User: What stands out on this target is a phenylalanine facing the binder from a helix, with a pair of neighbouring aspartates close by. The protein is a Tetratricopeptide repeat protein 21A/21B C-terminal ARM domain-containing protein from Strongyloidea, possibly just one domain of it. The binder is a nanobody.
Target sequence: MGVKDLTIFQSSIKAFEFLGYLREREQKFNDAAANYDDAWKLSRMRNPSIGYKLAYNLLKCKRLFDCIEVCHHVLKLYPTYPKIKKEIMDKARLSIRS
Starting nanobody: QVQLVESGGGLVQAGGSLRLSCAASGITLSQAPTAWYRQDPGKQRALVARIISDSLFRYDDSVKGRFTISRDNAKNTVHLQMNSLKPEDTAVYYCNAFSLENLIEYWGQGTQVTVSS

Backbone model:
Amino acid sequence: MGVKDLTIFQSSIKAFEFLGYLREREQKFNDAAANYDDAWKLSRMRNPSIGYKLAYNLLKCKRLFDCIEVCHHVLKLYPTYPKIKKEIMDKARLSIRS
Amino acid sequence: QVQLVESGGGLVQAGGSLRLSCAASGITLSQAPTAWYRQDPGKQRALVARIISDSLFRYDDSVKGRFTISRDNAKNTVHLQMNSLKPEDTAVYYCNAFSLENLIEYWGQGTQVTVSS
Repeated sequence: MGVKDLTIFQSSIKAFEFLGYLREREQKFNDAAANYDDAWKLSRMRNPSIGYKLAYNLLKCKRLFDCIEVCHHVLKLYPTYPKIKKEIMDKARLSIRS
Repeated sequence: QVQLVESGGGLVQAGGSLRLSCAASGITLSQAPTAWYRQDPGKQRALVARIISDSLFRYDDSVKGRFTISRDNAKNTVHLQMNSLKPEDTAVYYCNAFSLENLIEYWGQGTQVTVSS
């Protein structure tokens, strides 16, 4: 991968993260999740900030099992990542039980 | 100024094929996230297919195996090959591109696809 290719790759991650943000502001949570998921996969599922944003939007559009799966993946790599358990995963678990 | 112009829509019988094209000017599609969306009456636009990278693509589950997104960098166009069309594929299809230079999202005007049974 050349220098231009790496720059385009990093810019693509930022682009999908930004598009996710725009869709989130528009309350289009399913499309926001799709954009964050593209950024998440391009970052090899190793960027916990993107994982958090993905999980949040999955929660908001009621894709609860997918939300929990993302939360587990983040916590597997970053066991103490702030807020994701309390603000995302626990809420998704409660929504499944209700 | 950026312009996206869709073409290739129309009326086709179920089981048929269409090839949508999106010609871009003012933006280089090989350097911009590029996608096709669809819109049903009264609903929000939904992602159909996206080029994530040269080797990574996203398709809505309902179109996997039937639709293929591709880009022709020499002509600065993106295409959606739509095979095995179903009446449920009837919608307005939009080309979408995002400029990293100015952080603006661009949409074409849309092209109608109608699939009759």
What does the starting interface look like?

Model: The phenylalanine is the target's Phe16, and the aspartates are its Asp37 and Asp38. Both chains are numbered straight through from their first residue. In the starting model, the binder's Arg50 and Arg58, in CDR2, form salt bridges with the acids, while its Pro33, Ile52, Phe98 and Leu100 cover greasy helix surface. Framework Tyr37 and CDR3 Glu105 both reach the target's Arg23. The structures and the binding verdicts alike are computed; nobody has measured any of this binding.

User: Start in CDR2. Does Ile52→Met reduce binding to the target?

Model: Ile52 touches the target's Phe16, Asp38 and Leu42. Yes, the swap is predicted to reduce binding, and the starting design stays the incumbent. Met52 keeps Phe16 but trades Asp38 and Leu42 for Ser12. The binder's Leu56 picks up Leu42, while Pro33 lets go of Ala15. Perhaps the flexible methionine fills this spot less well than compact, branched isoleucine.

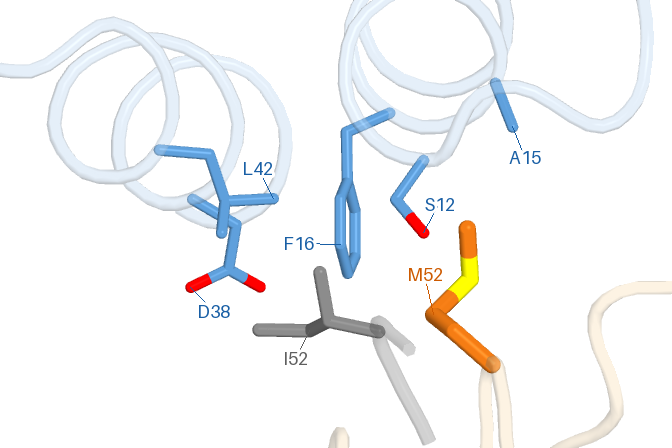
Close-up of Ile52→Met, with the old side chain gray, the new one orange and target residues Ser12, Ala15, Phe16, Asp38 and Leu42 blue. Dashes in these pictures mark polar contacts in a single prediction; some don't hold up in repeat predictions, and the text doesn't count them.

User: Arg58→Asn, also in CDR2: keep or toss, binding-wise?

Model: Arg58 lies against Asp37 and Asp38 and forms salt bridges with both, though the target's Lys41, another positive charge, is near. Toss; binding is predicted to worsen by a large margin. The model offers no trustworthy placement for this mutant, so its new contacts can't be read. The likely trouble is that asparagine is shorter and carries no charge to answer the two acids.

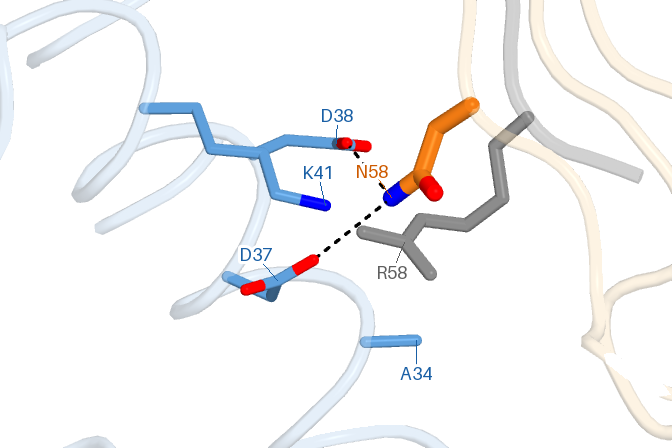
Close-up of Arg58→Asn near target residues Ala34, Asp37, Asp38 and Lys41.

User: How's binding affected by a double swap, Ile51→Leu in CDR2 with Phe98→Trp in CDR3?

Model: Ile51 only grazes the target's Phe16, whereas Phe98 nestles against Ala15, Phe18 and Leu19. Negatively, and strongly so, by prediction. Again the mutant has no reliable modelled pose. Tryptophan's extra bulk may not fit where phenylalanine sat, but the two swaps came together, so neither can be blamed alone.

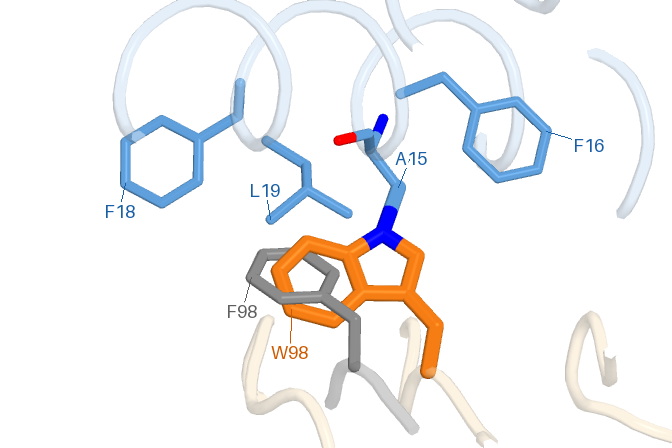
Close-up of Phe98→Trp near target residues Ala15, Phe16, Phe18 and Leu19.

User: Suppose Pro33→Val were present in CDR1. Would this binder become a poorer binder of the target?

Model: Pro33 rests on the target's Ala15 and Phe16. No, it's predicted to be about as good as before, so the incumbent stays unchanged. Val33 holds on to Phe16 and exchanges Ala15 for Leu19, while the binder's Leu100 loses Ser11. One small greasy side chain replaces another, which may be why little changes.

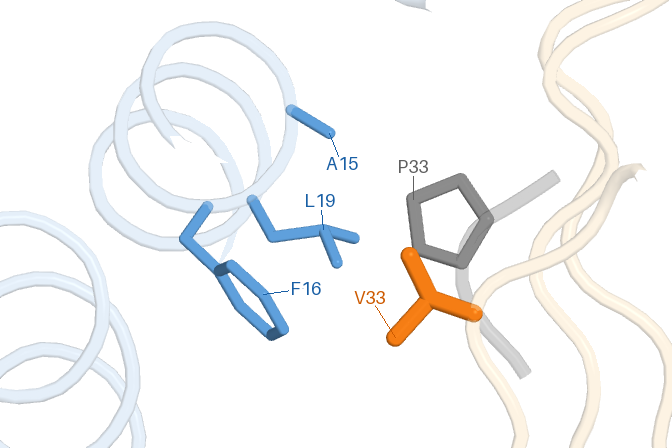
Close-up of Pro33→Val near target residues Ala15, Phe16 and Leu19.

User: Back to the arginine facing the acids. Should Arg58→Gly go into the affinity-maturation round?

Model: Arg58 is still the residue bridging Asp37 and Asp38. No; the swap is predicted to undermine binding badly. No dependable pose comes out for this mutant either. Glycine has no side chain at all, so both the charge and the reach toward the aspartates are gone, which probably explains the drop.

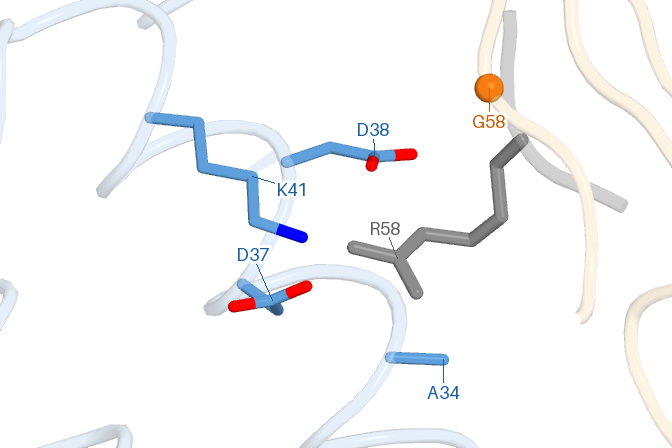
Close-up of Arg58→Gly near target residues Ala34, Asp37, Asp38 and Lys41.

User: Does pairing Arg50→Lys in CDR2 with Leu100→Asp in CDR3 reduce binding?

Model: Arg50 lies on the target's Phe16, hydrogen-bonds to Asn35 and forms a salt bridge with Asp38. Leu100 covers Ser11 and Ala15. Yes, the pair is predicted to reduce binding. Lys50 reproduces all of Arg50's listed contacts, while Asp100 hydrogen-bonds to Ser11 but leaves Ala15. That makes the lost greasy contact at 100 a plausible cause, though the pairing leaves it unproven.

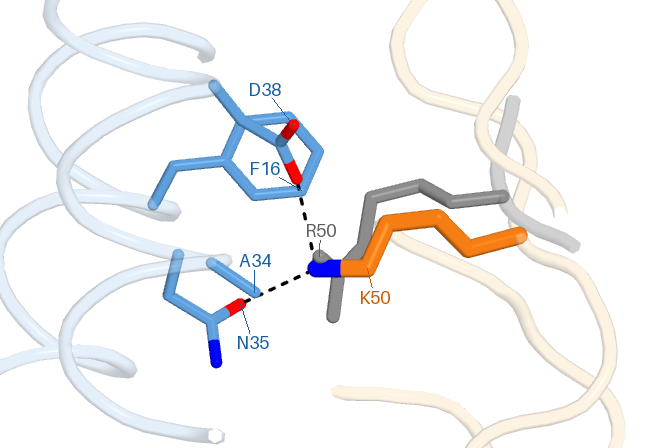
Close-up of Arg50→Lys near target residues Phe16, Ala34, Asn35 and Asp38.

User: Leu103→Lys in CDR3: keep or toss?

Model: Leu103 makes only glancing contact with the target's Phe18. Keep; binding is predicted to improve. Lys103 now rests firmly against Phe18, and the binder's Leu100 also reaches the target's Lys14. Lysine's longer chain may simply cover more of that ring. The incumbent now carries Lys103.

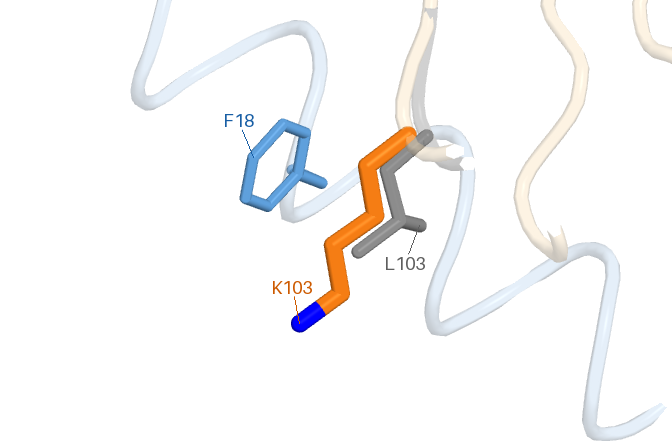
Close-up of Leu103→Lys beside target residue Phe18.

User: With Lys103 in place, how's binding affected by Ile52→Trp?

Model: Ile52 still sits against the target's Phe16, Asp38 and Leu42. Negatively, according to the prediction. Trp52 stays on Phe16 and both touches and hydrogen-bonds to Ser12, but it gives up Asp38 and Leu42. Leu56 covers Leu42 instead, and the binder's Glu105 comes near the target's Glu26, a like charge. The large ring system may be too big for isoleucine's place.

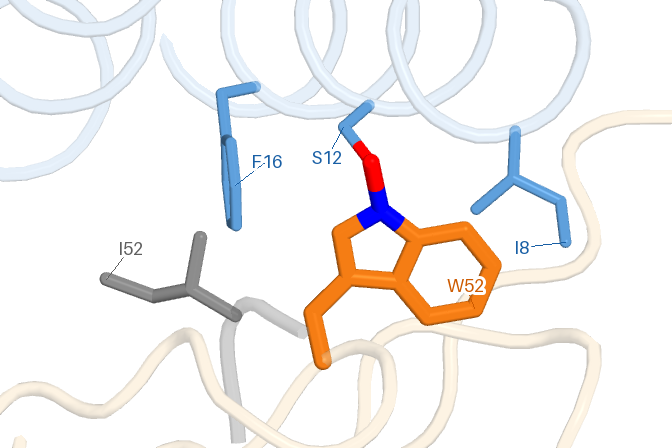
Close-up of Ile52→Trp near target residues Ile8, Ser12 and Phe16, with the old binder laid onto the new pose.

User: Suppose Pro33→Ile were present. Would this be a poorer binder?

Model: In the incumbent, Pro33 touches the target's Ala15, Phe16 and Leu19. No, a better one, by prediction, so Ile33 joins Lys103 in the incumbent. The contacts don't explain it. Ile33 keeps Ala15 and Phe16 but not Leu19, Tyr37 loses its hydrogen bond to Arg23, and Leu100 drops Lys14 and Ala15. All that can be said is that a greasy side chain still covers Phe16.

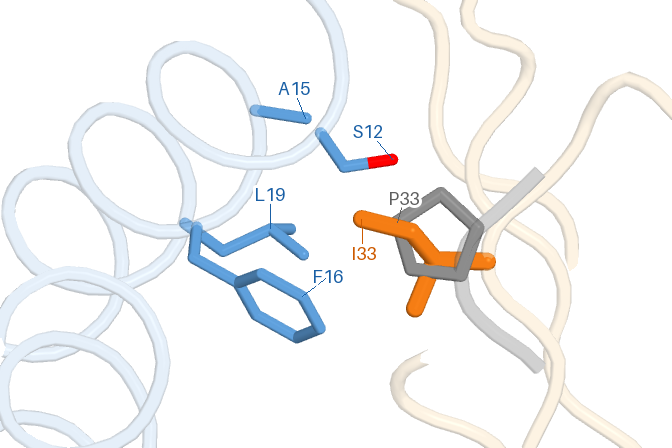
Close-up of Pro33→Ile near target residues Ser12, Ala15, Phe16 and Leu19.

User: Should Arg58→Lys, together with Leu100→Gly, go into the affinity-maturation round?

Model: Arg58 now touches Ala34 and Asp38 on the target and bridges both aspartates; Leu100 touches Ser11. No; the pair is predicted to undermine binding severely. Lys58 reaches only Asp38, and Gly100 has no steady contact. Elsewhere Tyr37 loses its hydrogen bond to Asp31 and Ile52 loses Asp38, though Lys103 meets Phe18. Losing one salt bridge and a greasy side chain could both hurt, and the pair can't separate them.

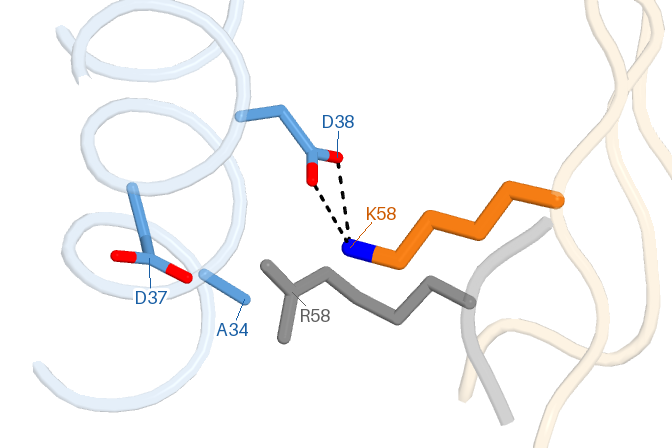
Close-up of Arg58→Lys near target residues Ala34, Asp37 and Asp38.

User: Does Phe98→Ile reduce binding to the target?

Model: Phe98 rests on the target's Ala15, Phe18 and Leu19. Yes, by a wide margin in the prediction. Ile98 keeps only Leu19, and the whole modelled pose shifts. Tyr37 loses Asp31 and Ile52 loses Asp38 and Leu42, while Leu56 gains Leu42 and Lys103 gains Phe18. Isoleucine is greasy but lacks the flat aromatic ring, which is probably what this patch misses.

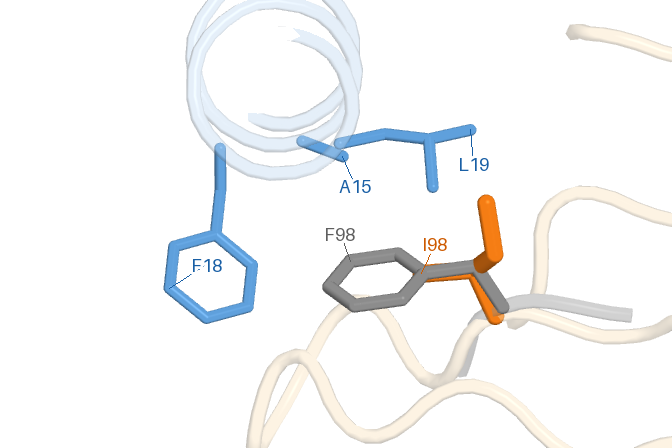
Close-up of Phe98→Ile near target residues Ala15, Phe18 and Leu19.

User: Gln31→Met in CDR1 plus Asn96→Ser in CDR3: keep or toss?

Model: Gln31 just brushes the target's Lys4 and Ile8, and Asn96 has no steady contact with the target. Toss; binding is predicted to worsen. The contacts give no reason. Met31 settles on Ile8, Ser96 remains without a steady contact, Ile33 gains Leu19 and Tyr37 regains its hydrogen bond to Arg23. The cause, and which swap carries it, stay open.

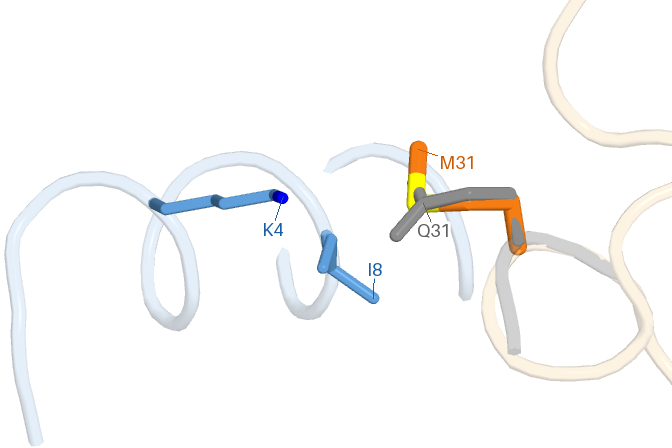
Close-up of Gln31→Met near target residues Lys4 and Ile8.

User: How's binding affected if both CDR2 arginines go, Arg50→Phe with Arg58→Tyr?

Model: Arg50 covers Phe16, hydrogen-bonds to Asn35 and bridges Asp38; Arg58 touches Ala34 and Asp38 and bridges both aspartates. Very negatively, by prediction. The model gives no pose worth reading for this mutant. Two positive charges facing the target's acids are replaced by uncharged rings, a likely reason, although the shares can't be divided.

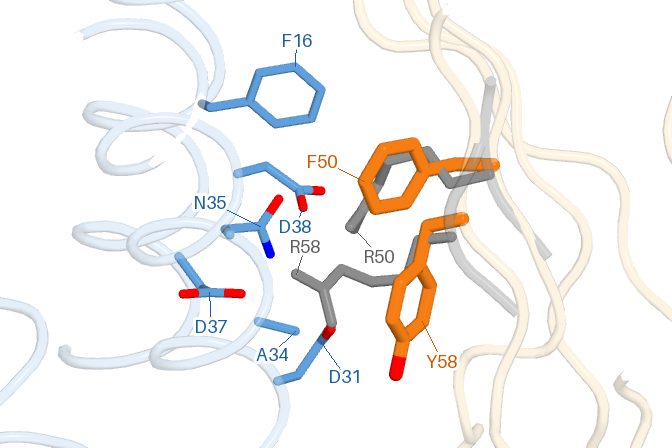
Close-up of Arg50→Phe and Arg58→Tyr near target residues Phe16, Asp31, Ala34, Asn35, Asp37 and Asp38, with the mutant laid onto the earlier design's pose.

User: Suppose Ser53→Leu in CDR2 and Phe98→Tyr in CDR3 were present together. A poorer binder?

Model: Ser53 has no steady contact with the target, while Phe98 covers Ala15, Phe18 and Leu19. No, a better one, by prediction. Leu53 settles on the target's Phe9 and Leu42, and Tyr98 keeps all three of Phe98's contacts. Tyr37 also regains Arg23, though Ile33 loses Ala15. New greasy contact from Leu53 is a reasonable explanation, but the credit can't be split. The incumbent now carries Ile33, Leu53, Tyr98 and Lys103.

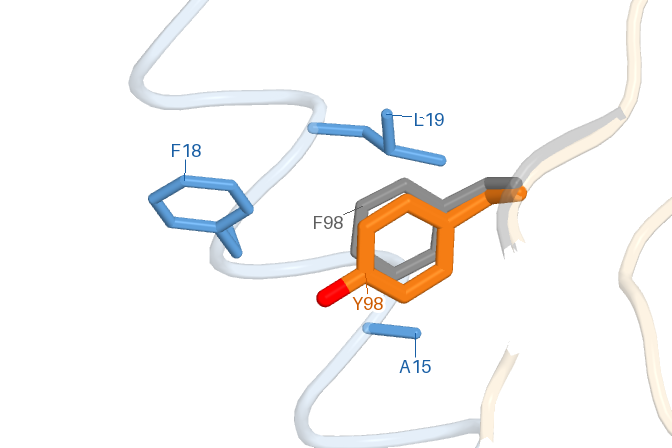
Close-up of Phe98→Tyr near target residues Ala15, Phe18 and Leu19.

User: Should Ile52→Phe with Arg58→Lys go into the affinity-maturation round?

Model: Ile52 touches the target's Phe16, Asp38 and Leu42; Arg58 touches Ala34 and Asp38 and bridges both aspartates. No; the pair is predicted to undermine binding heavily. Phe52 keeps Phe16 and gains Ser12 but leaves Asp38 and Leu42. Lys58 retains both salt bridges, yet sits near the like-charged Lys41. Ile33 gains Ala15 and Leu19, and Leu56 gains Leu42. The larger ring at 52 may fit poorly, but the pair doesn't settle it.

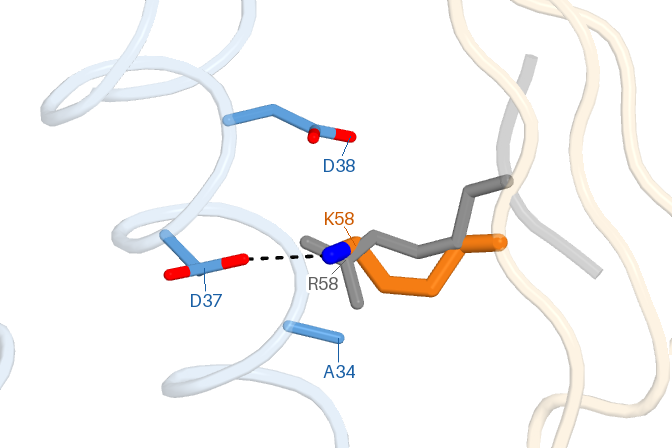
Close-up of Arg58→Lys near target residues Ala34, Asp37 and Asp38.

User: Does Arg50→Ile, by itself, reduce binding?

Model: Arg50 lies on Phe16, hydrogen-bonds to Asn35 and bridges Asp38. Yes, and the predicted loss is large. No credible pose is available for the mutant. Isoleucine could still offer grease to Phe16, but it has no charge for Asp38 and can't hydrogen-bond to Asn35 through its side chain, so lost polarity is the probable cause.

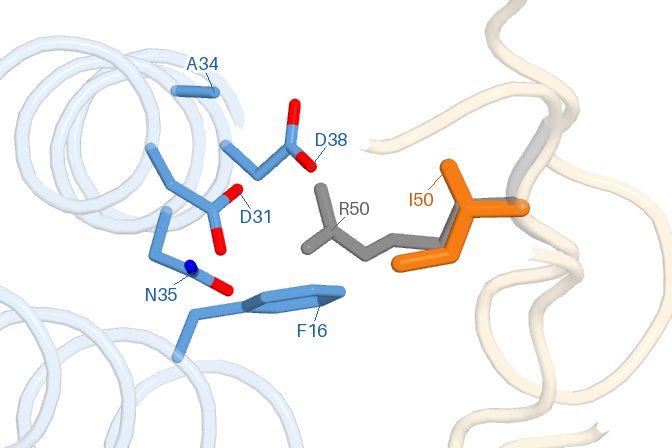
Close-up of Arg50→Ile near target residues Phe16, Asp31, Ala34, Asn35 and Asp38, with the mutant laid onto the earlier design's pose.

User: Ile33→Tyr in CDR1: keep or toss?

Model: In the incumbent, Ile33 touches the target's Phe16. Toss; binding is predicted to worsen. That is despite more contacts: Tyr33 touches Ser12, Ala15 and Phe16, and its side chain hydrogen-bonds to Ser12, including that residue's backbone. The contact list doesn't explain the loss; tyrosine's extra size and polarity may suit this spot poorly.

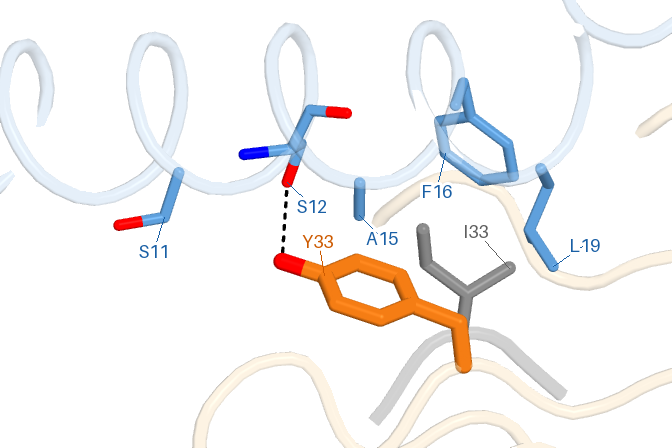
Close-up of Ile33→Tyr near target residues Ser11, Ser12, Ala15, Phe16 and Leu19.

User: How's binding affected by Tyr98→Pro?

Model: Tyr98 covers the target's Ala15, Phe18 and Leu19. Negatively, and by a large predicted margin. Pro98 keeps only Leu19. Tyr37 loses both Arg23 and Asp31, while Ile33 gains Ser12 and Ala15 and Leu53 gains Ile8. Proline is small and has no aromatic ring, so it probably leaves much of this patch uncovered.

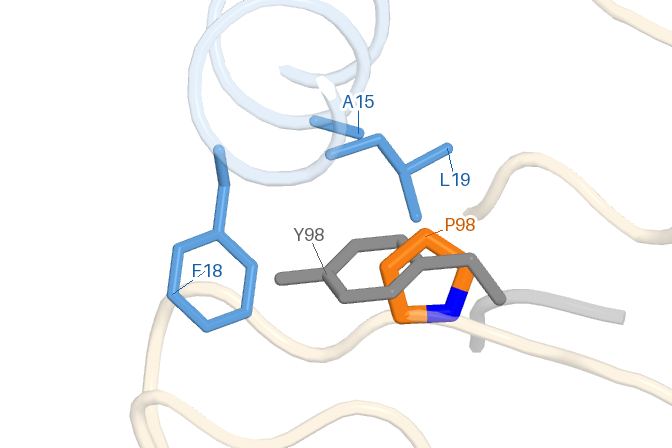
Close-up of Tyr98→Pro near target residues Ala15, Phe18 and Leu19.

User: Which design ends up best overall?

Model: The incumbent with Pro33→Ile, Ser53→Leu, Phe98→Tyr and Leu103→Lys. It is predicted to bind far better than the starting design, and its modelled interface is a confident one.
Final nanobody: QVQLVESGGGLVQAGGSLRLSCAASGITLSQAITAWYRQDPGKQRALVARIILDSLFRYDDSVKGRFTISRDNAKNTVHLQMNSLKPEDTAVYYCNAYSLENKIEYWGQGTQVTVSS

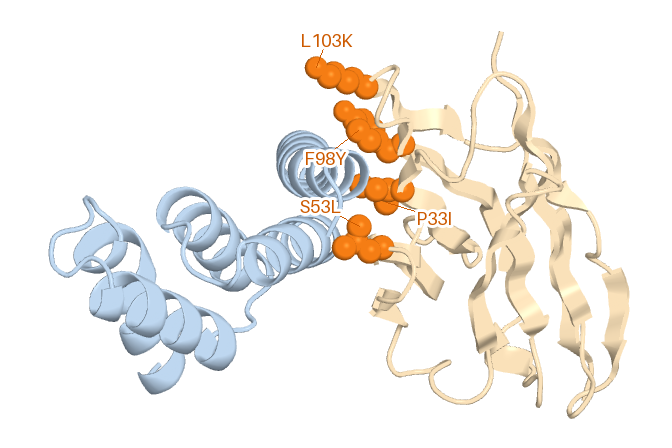
The whole final complex, with the target pale blue, the binder pale orange and the side chains that differ from the start shown as orange spheres.

User: So what does this target want from a binder?

Model: The predictions favor positive charge facing the acids and well-fitted grease along the helices. At binder position 58, keep arginine for Asp37 and Asp38: asparagine and glycine each fail alone, and lysine appears only in losing pairs. Position 50 also favors arginine, for Asp38 and Asn35. Isoleucine fails there alone; lysine copies the contacts but was tried only beside another swap.

Position 98 favors a phenylalanine-sized aromatic against Ala15, Phe18 and Leu19. Tyrosine appears in a winning pair, isoleucine and proline fail alone, and tryptophan's loss is clouded by its partner. Position 52 favors isoleucine, since methionine and tryptophan each do worse. Position 33 favors a modest greasy side chain, with isoleucine ahead of proline, valine about level with proline, and tyrosine behind isoleucine.

At the edges, lysine at 103 helps beside Phe18, and leucine at 53 probably helps by reaching Phe9 and Leu42. Leucine at 100 looks worth keeping, though both of its replacements came in pairs. Above all, avoid removing the charges that face the aspartates or the ring at 98, and don't count contacts alone: Tyr33 makes more of them and is still predicted to bind worse.